# Building an antibody interface on a mixed aromatic and charged patch

The difficulty with this site is that it asks for two kinds of chemistry at once. One part is greasy and aromatic, with I100, Y101 and W118 close together and Y47 and Y70 nearby. Next to it sits a charged stretch where K121 and E124 carry opposite signs a short distance apart, and D128 adds another negative charge at the far edge. A binder has to bury rings in the first part without putting the wrong charge against the second.

The target is a DUF5050 domain-containing protein from Bacteroidota, and the binder is an antibody Fv. Residues are numbered sequentially along each chain, not by an antibody scheme. H1 to H3 are the VH loops and L1 to L3 the VL loops.

Target sequence: MKRIVFSIIVGFASVTAFAQSTSEAPIQNISTDSTVVYRLFATRNMYTFIKLNTRNGQMWQVQWGTESKYQYETTLSDISRVTKDEERNGRFFLYPTTNIYTFILLDQINGRVWQVQWSTKVNERIVDRIY

Starting VH and VL: VH: DVQLQESGPSLVKPSQTLSLTCSVTGDDIMLDAWSWIRKFPGNRLEYMGYVDFGGGTEYNPSLKSRISITRDTSKNQYYLDLNSVTTEDTATYYCANYFGTYWGQGTLVTVSA VL: DIVLTQSPATLSVTPGNSVSLSCRASQSVNNYLHWYQQKSHESPRLLIKFAKYLESGIPSRFSGSGSGTDFTLSINSVETEDFGMYFCQQSIKDPKTFGGGTKLEIK

Co-folded model of the target and the binder:
């Protein structure tokens, strides 16, 4: 059983929720709003999110932080996984895994799945079909 | 250009604690997970464990009672402590990022009386 | 722990010839199998990730194949700088483990 470690962040009155243990997947809110096209998924890194186009499965990494060099959006996968007429709101969804860098992308209509490995380094990103 | 460098003693006596530092330049250690790996005489590699973005750790069960991996994000360094060493802990110790894309040069630590 | 068995332990080859190195896992690692090269007095160098993806900066004469339990690293037309140790490593299950290595040496 891993301890939740409260990281000491400089700043004496701040809530340290962002510095807490990354051993568990972050809780993701699931919207039932049928008009939602894009969703933002928290990673175990408090500075990194994955933006998903739920209609076609395209993905971006969204980096944020207190310095401008850490605030950017970058492509994780620019491939549409369906034809235009097959697009549906909420068709694709991301699920975290026990691996600190890995999500599963699920096509919720036909059951296809991909390994999604994010990283702040481009050469460590992989989106690969799982058969 | 990420660079990692191990530092620490090259000779440790049995029963003492082996303590190593990995200094990282070209990356912020809060943005990745960071590993320790060792190579025994005879070319056997052992993955010792890692510390993640939030300071959580994962240790090889064979070392769990003796190992501690910690970090200091203000110094951009992470550390290995291995308690109660024996001559069987003689090895070259490497720091590396989680995916093994970047490695330090390695440091030989000899455990002998 | 997942045991990775590499064969042969030593492989002697004349430069210019091609070789294949084997790694067999004690249970399925899917495609979570990576290959490293380590030359004398150097750190390990990642060659192949996820069984088949060539790491940036690695010559195209290196390639990887396999899935599940049986994996192969191939070197087409071995060059003198390729001699050294080769290790496979799995990342599907903690603790991550390495194979025992194959020494590639000049014949």
């Amino acid at each position: 059983m891993k301890r939740i470690v409260f990281s000491i962040i400089v700043g004496f009155a701040s809530v340290t929720a962002f510095a807490q243990s990354t051993s568990e997947a972050p809780i993701q809110n699931i919207s039932t709003d049928s008009t939602v096209v894009y969703r933002l998924f928290a990673t175990r890194n408090m500075y990194t999110f994955i933006k998903l186009n739920t209609r076609n499965g395209q993905m971006w990494q969204v980096q944020w932080g207190t310095e401008s060099k850490y605030q950017y959006e970058t492509t994780l996968s620019d491939i549409s996984r369906v034809t235009k007429d097959e697009e549906r709101n909420g068709r694709f969804f991301l699920y975290p895994t026990t691996n600190i860098y890995t999500f599963i992308l699920l096509d919720q209509i036909n059951g296809r799945v991909w390994q999604v490995q994010w990283s702040t380094k481009v050469n460590e990103r992989i989106v690969d079909r799982i058969y | 250009d990420v660079q990692l460098q191990e530092s620490g003693p090259s000779l440790v006596k049995p029963s003492q604690t082996l303590s190593l530092t990995c200094s990282v330049t070209g990356d912020d250690i809060m943005l990745d997970a960071w590993s320790w790996i060792r190579k025994f005489p005879g070319n056997r590699l052992e993955y010792m464990g890692y510390v993640d973005f939030g300071g959580g750790t994962e240790y090889n069960p064979s070392l769990k009672s003796r190992i501690s991996i910690t970090r200091d994000t203000s110094k951009n360094q992470y550390y290995l402590d291995l308690n109660s060493v024996t001559t069987e802990d003689t090895a070259t110790y490497y720091c590396a990022n989680y995916f093994g894309t970047y490695w330090g040069q390695g440091t030989l630590v000899t455990v002998s009386a | 722990d997942i045991v990775l068995t590499q064969s042969p332990a030593t492989l002697s080859v004349t430069p210019g010839n091609s070789v294949s190195l084997s790694c067999r896992a004690s249970q399925s690692v899917n495609n979570y199998l990576h290959w490293y090269q380590q030359k004398s007095h150097e750190s390990p160098r990642l060659l192949i990730k996820f069984a088949k993806y060539l790491e940036s900066g690695i010559p195209s004469r290196f390639s990887g194949s396999g899935s599940g339990t049986d994996f192969t690293l191939s070197i087409n037309s071995v060059e003198t700088e390729d001699f050294g140790m080769y290790f496979c490593q799995q990342s599907i299950k903690d603790p991550k483990t390495f194979g025992g290595g194959t020494k590639l040496e000049i014949k």

Everything below, structures and outcomes alike, was computed from predicted models; nobody has measured binding. In each mutant, the changes were made to the parent sequence, meaning the best design up to that point.

## The VL edge and loop H1

The first mutant combined VH E58->D with VL N31->L. VH E58, in H2, had no steady contact with the target. VL N31, in L1, hydrogen-bonded to target D128. The predicted effect was neutral, so the parent sequence stayed. D58 still touched nothing steadily, and L31 only grazed D128. The lost hydrogen bond was probably worth little at this edge.

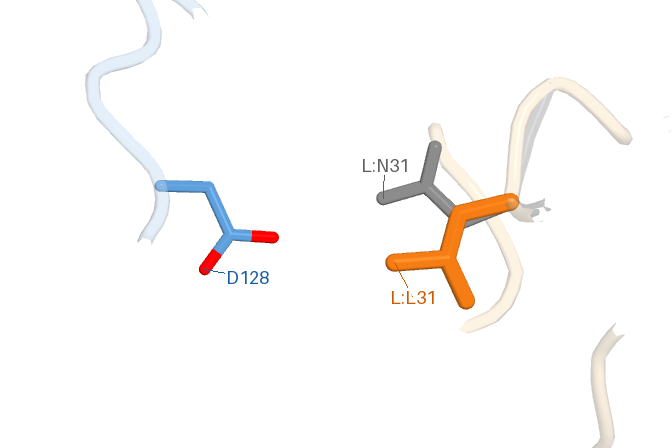
Close-up of VL N31->L beside target D128, with the old side chain in gray, the new one in orange and the target in blue. Here and below, any dashes link polar atoms that lie close in one sampled model; the text follows the consensus of the predictions, so the two can differ.

Next came VH D32->L with VL K49->T. VH D32, in H1, hydrogen-bonded to target Y101 and formed a salt bridge with K121, but also sat near the like charge of E124. VL K49, a framework residue, hydrogen-bonded to the backbone of N123 and packed against I126. This mutant also ranked about level with the parent sequence and was not carried forward. L32 now packed on K121, while T49 made only slight contact with I126. A plausible reason is that D32's attraction to K121 was partly offset by repulsion from E124, so removing the charge cost little overall.

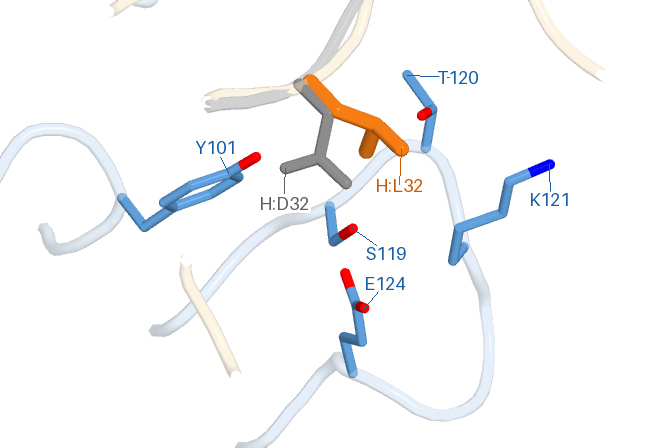
Close-up of VH D32->L with target residues Y101, S119, T120, K121 and E124.

## Loop H2 and the base of H3

The following mutant carried VH D52->L and VH N97->R. D52, in H2, hydrogen-bonded to target T22, and N97, in H3, hydrogen-bonded to E124. It ranked worse, and the parent sequence was kept. L52 packed on T22 and I100, and R97 gained a salt bridge with E124 plus a hydrogen bond to S119. Elsewhere, though, VH D32 lost its salt bridge with K121 and VH Y102 lost its packing there. The new contacts may not have made up for those losses, but the two changes can't be separated.

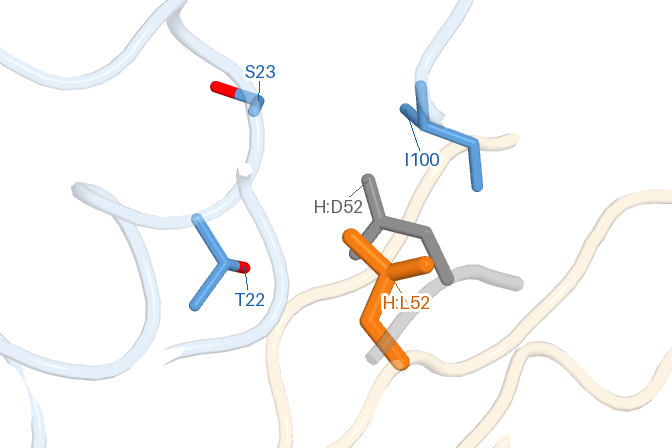
Close-up of VH D52->L with target residues T22, S23 and I100.

Then VH D27->L was paired with VH T101->D. D27, in H1, formed a salt bridge with target K121. T101, in H3, both hydrogen-bonded to E124 and packed against it. This mutant was computed to be very unfavorable, and it was dropped. The model could not place the binder with confidence, so there are no new contacts to read. Leucine has no charge to offer K121, which may be part of the problem, but T101->D could be just as responsible.

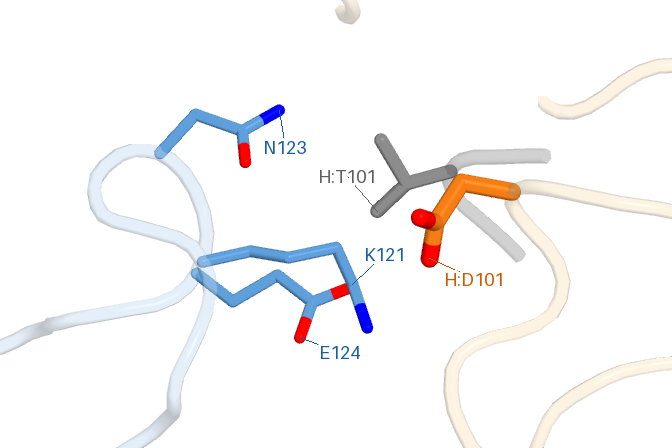
Close-up of VH T101->D with target residues K121, N123 and E124.

Two more H3 positions were changed together: VH F99->H and VH Y102->I. F99 packed on target Y101, Q117 and E124, while Y102 packed on K121. The pair was predicted to be a stronger binder, and it became the new parent sequence. H99 kept all of F99's packing and added hydrogen bonds to Q117 and E124. I102 still packed on K121. VL Y32 also picked up a hydrogen bond to Q115. The likely gain is that histidine is a ring that can also make polar contacts, which suits a spot lined by Q117 and E124, though this pair alone doesn't prove which change helped.

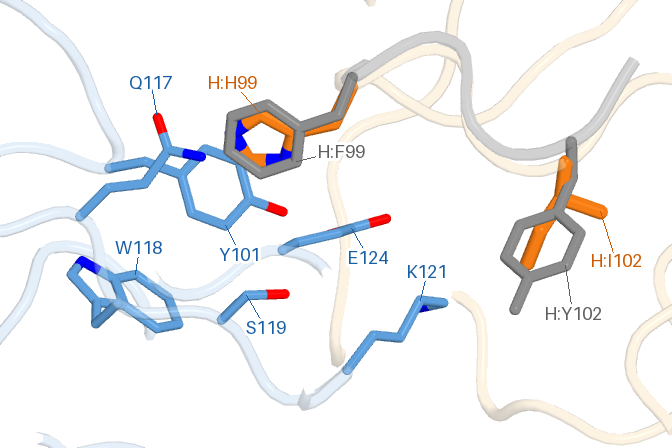
Close-up of VH F99->H and VH Y102->I with target residues Y101, Q117, W118, S119, K121 and E124.

## F53 and the aromatic patch

VH F53, in H2, packed on target R44, N45, I100, Y101 and W118, a broader footprint than any other binder residue had. One mutant changed F53->S together with VH G56->Q, where G56 made only slight contact with S21. It ranked far worse than the parent sequence and was rejected. S53 kept only N45, and Q56 did little more than graze T22. Serine is probably too small and too polar to cover this greasy patch.

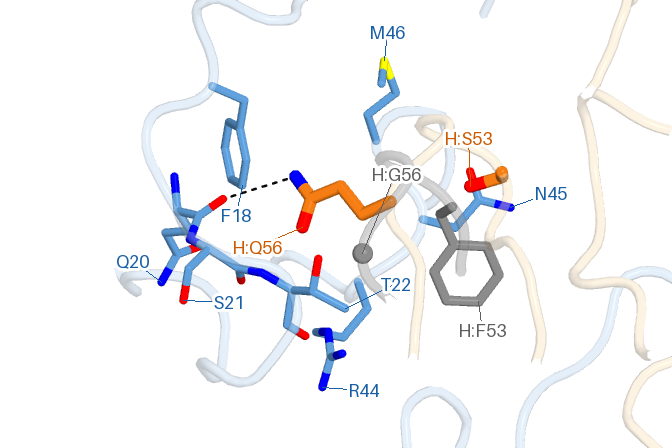
Close-up of VH F53->S and VH G56->Q with target residues F18, Q20, S21, T22, R44, N45 and M46.

Another mutant tested F53->I, this time alongside VL F50->S. VL F50, in L2, packed on target Q117 and I126. Again the predicted effect was strongly negative, and the parent sequence stood. I53 held on to N45, Y101 and W118 but lost R44 and I100. S50 swapped its packing for a hydrogen bond to Q115. Both changes replaced a large ring with something smaller, so lost packing is the likely theme, but the blame can't be divided between the chains.

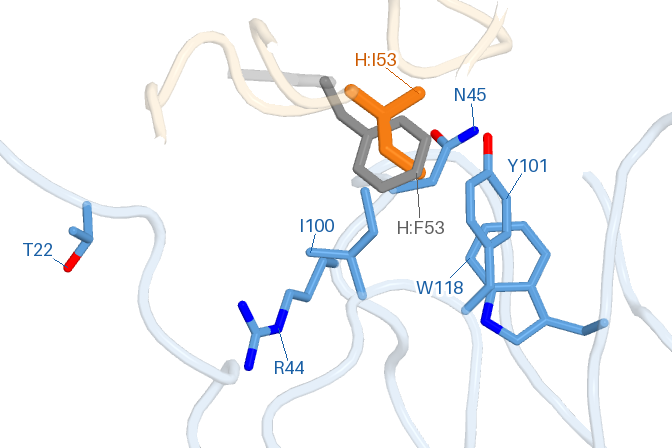
Close-up of VH F53->I with target residues T22, R44, N45, I100, Y101 and W118.

## Loop H3 and its neighbors

The next mutant had VH N97->W and VH Y98->F. N97 hydrogen-bonded to target E124, and Y98 packed on I100 and Y101. This one was expected to be a weaker binder, so the parent sequence remained. W97 packed on K121 instead of bonding to E124. F98 kept Y98's packing and added N99, but VH H99 lost its packing on Y101. Since F98 still had its ring contacts, the bulk placed at 97 may be the larger cost, though that remains a guess.

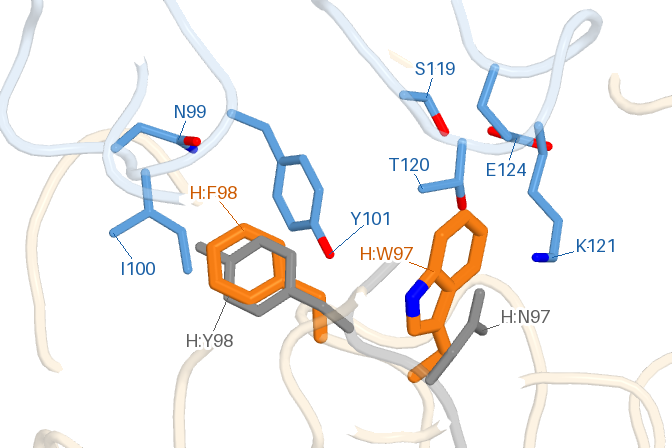
Close-up of VH Y98->F and VH N97->W with target residues N99, I100, Y101, S119, T120, K121 and E124.

VH D27->Y then came with VH H99->T. D27 formed the salt bridge with target K121, and H99 both packed on Y101, Q117 and E124 and hydrogen-bonded to the last two. The mutant ranked far worse and went no further. No trustworthy placement came out of the model, so the contacts can't explain the result. One change removed a negative charge facing K121 and the other removed a ring, and either loss could matter.

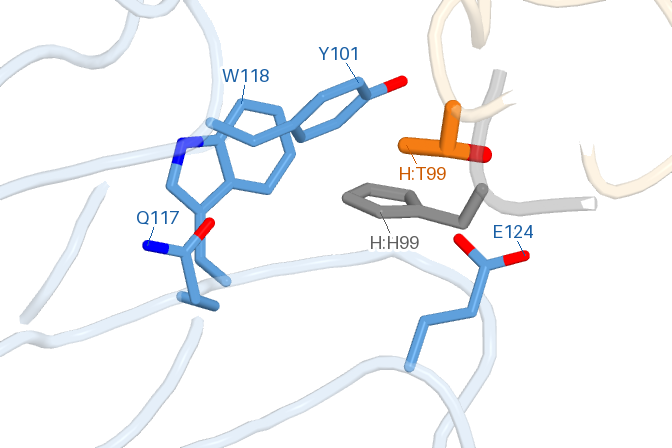
Close-up of VH H99->T with target residues Y101, Q117, W118 and E124.

VH I102->Q was tried with VL E55->H. I102 packed on target K121, and VL E55, in L2, hydrogen-bonded to N123. The result was computed to be neither favorable nor unfavorable, and the parent sequence was retained. Q102 lost steady contact with the target, while H55 packed on N123 and its neighbor VL S56 hydrogen-bonded to the same residue. The new contacts at N123 may have balanced the losses in H3, which included the hydrogen bond from VH H99 to E124.

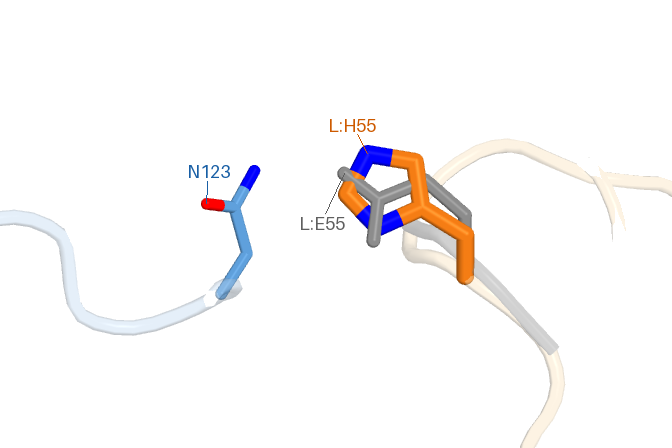
Close-up of VL E55->H with target residue N123.

## VH D32 and VL N31 revisited

This mutant paired VH D32->E with VL N31->D. D32 hydrogen-bonded to target Y101 and bridged to K121, with E124's like charge nearby; VL N31 hydrogen-bonded to D128. It ranked worse than the parent sequence and was set aside. E32 kept the salt bridge and the nearby like charge, but its hydrogen bond moved to T120. D31 now faced D128 with the same negative charge. That repulsion is a reasonable suspect, although VH H99 also lost its hydrogen bond to E124.

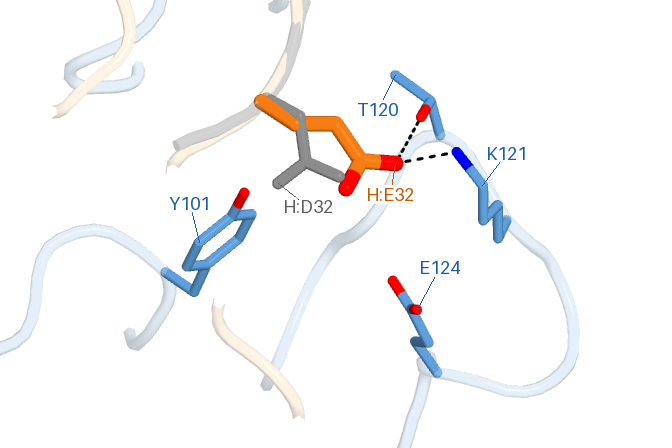
Close-up of VH D32->E with target residues Y101, T120, K121 and E124.

## The H3 tip and the edge of H1

VH Y98->R was combined with VH I102->R. Y98 packed on target I100 and Y101, and I102 packed on K121. The predicted effect was strongly negative, leaving the parent sequence in place. The binder had no reliable modeled position. Arginine at 102 would bring positive charge toward K121, and arginine at 98 has no ring for the aromatic patch, so both changes look like poor chemical matches.

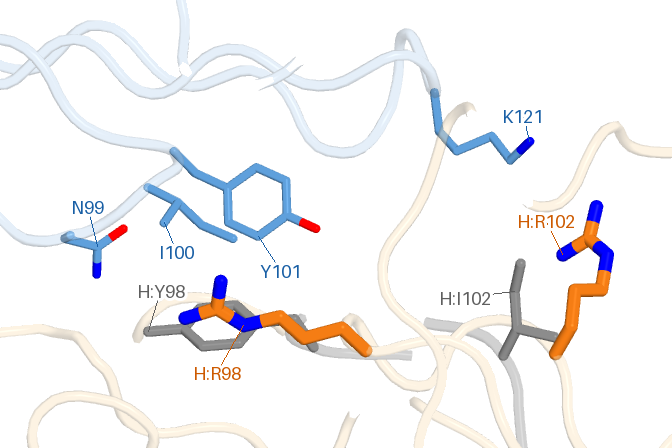
Close-up of VH Y98->R and VH I102->R with target residues N99, I100, Y101 and K121.

A milder version used VH Y98->Q with VH T101->N. Y98 made the same packing contacts as before, and T101 hydrogen-bonded to target E124 and packed on it. This mutant too ranked far worse, and the parent sequence held. Once more the model gave no dependable placement. Glutamine is uncharged but also lacks a ring, which points to lost packing at 98, with T101->N as a possible contributor.

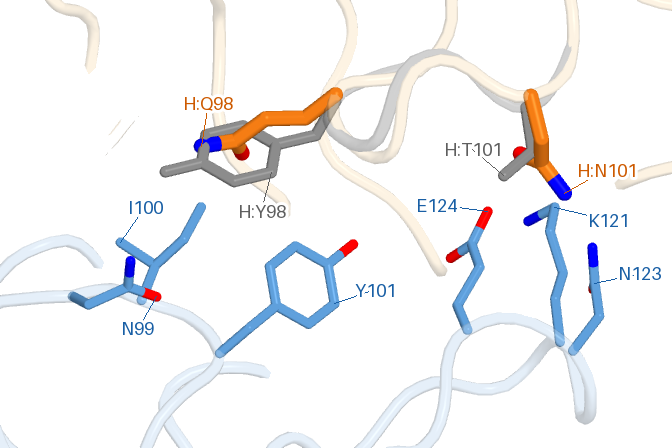
Close-up of VH Y98->Q and VH T101->N, laid onto the earlier design's pose, with target residues N99, I100, Y101, K121, N123 and E124.

VH M30->R came with VH I102->Y, which restored the starting residue at 102. M30, in H1, packed on target Y47, and its backbone hydrogen-bonded to N45. I102 packed on K121. The pair ranked better and became the new parent sequence. R30 kept both of M30's contacts and added a hydrogen bond to Y47, while Y102 packed on K121 just as I102 had. The extra polar contact at 30 is the most visible gain, though Y102 may have contributed.

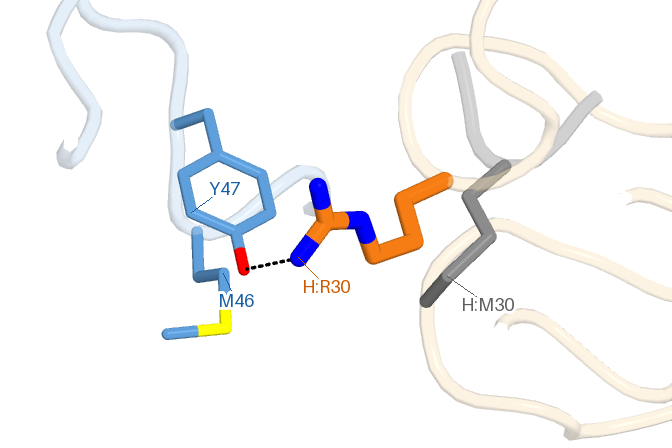
Close-up of VH M30->R with target residues M46 and Y47.

VH H99->F was then tested with VL K52->R. H99 packed on target Y101, Q117 and E124 and hydrogen-bonded to the last two; VL K52, in L2, had no steady contact. This mutant was predicted to be a weaker binder, so the parent sequence was kept. F99 retained the packing but lost both hydrogen bonds. R52 gained a salt bridge with D128, which evidently did not compensate. Hydrogen bonds from VH D52 to S23 and from VL Y32 to Q115 disappeared as well. The loss of polar contacts fits the lower rank.

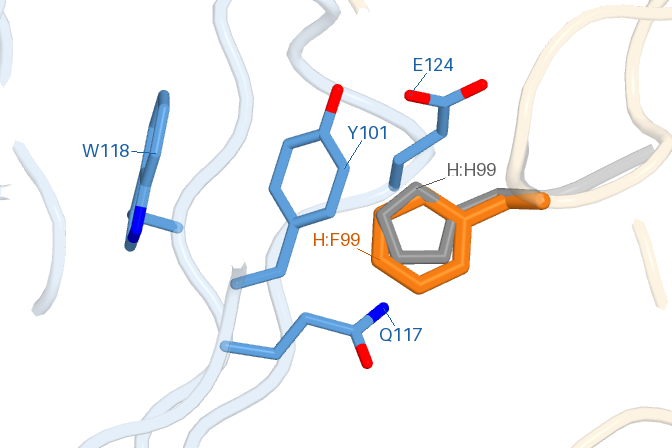
Close-up of VH H99->F with target residues Y101, Q117, W118 and E124.

The overall best is therefore the parent sequence used for that last comparison. It differs from the starting design by two VH changes, M30->R and F99->H, and ranked better than the start. Its predicted interface is only moderately confident.

Final VH and VL: VH: DVQLQESGPSLVKPSQTLSLTCSVTGDDIRLDAWSWIRKFPGNRLEYMGYVDFGGGTEYNPSLKSRISITRDTSKNQYYLDLNSVTTEDTATYYCANYHGTYWGQGTLVTVSA VL: DIVLTQSPATLSVTPGNSVSLSCRASQSVNNYLHWYQQKSHESPRLLIKFAKYLESGIPSRFSGSGSGTDFTLSINSVETEDFGMYFCQQSIKDPKTFGGGTKLEIK

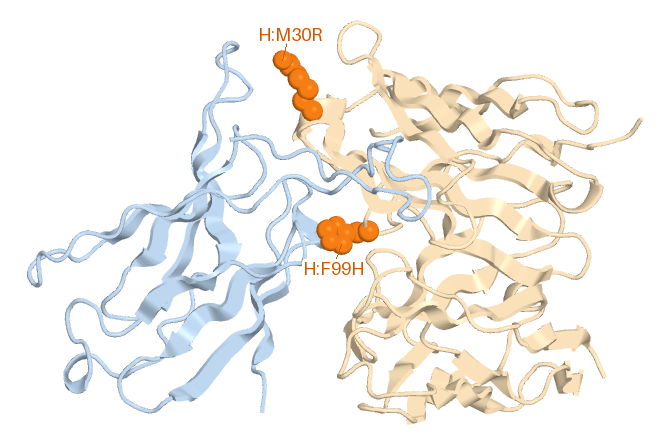
The whole final complex, with the target in pale blue, the binder in pale orange and the side chains that differ from the start as orange spheres.

## What this target wants from a binder

The predictions favor a VH-centered interface built around rings. Position 53 looks best as phenylalanine, since serine and isoleucine both came with large losses. Position 98 also seems to need an aromatic side chain: arginine and glutamine both accompanied a collapse, while phenylalanine kept the packing in a mutant that ranked worse for reasons not isolated.

At VH 99, the predictions favor histidine, a ring with polar ability. Phenylalanine gave up hydrogen bonds in a lower-ranked mutant, and threonine appeared in one that fared far worse. At VH 30, arginine is favored for reaching Y47. Each of these came with a partner change, so some doubt remains.

Around K121 and E124, charge deserves care. Keeping aspartate at VH 27 is the safer choice, as both replacements came with severe losses. Threonine at 101 and asparagine at 97 are also best left alone on this evidence. VH 102 is more forgiving: tyrosine, isoleucine and glutamine all appeared in mutants that held level or improved, but arginine there, next to K121, is best avoided. VH 32 tolerated leucine, so its salt bridge seems less essential than it looks.

The VL edge mostly plays a supporting role. Positions 31, 49 and 55 each accepted a change without a clear penalty, but adding negative charge at 31, facing D128, is unwise. VL F50 is worth keeping for its packing, though its own importance was never isolated.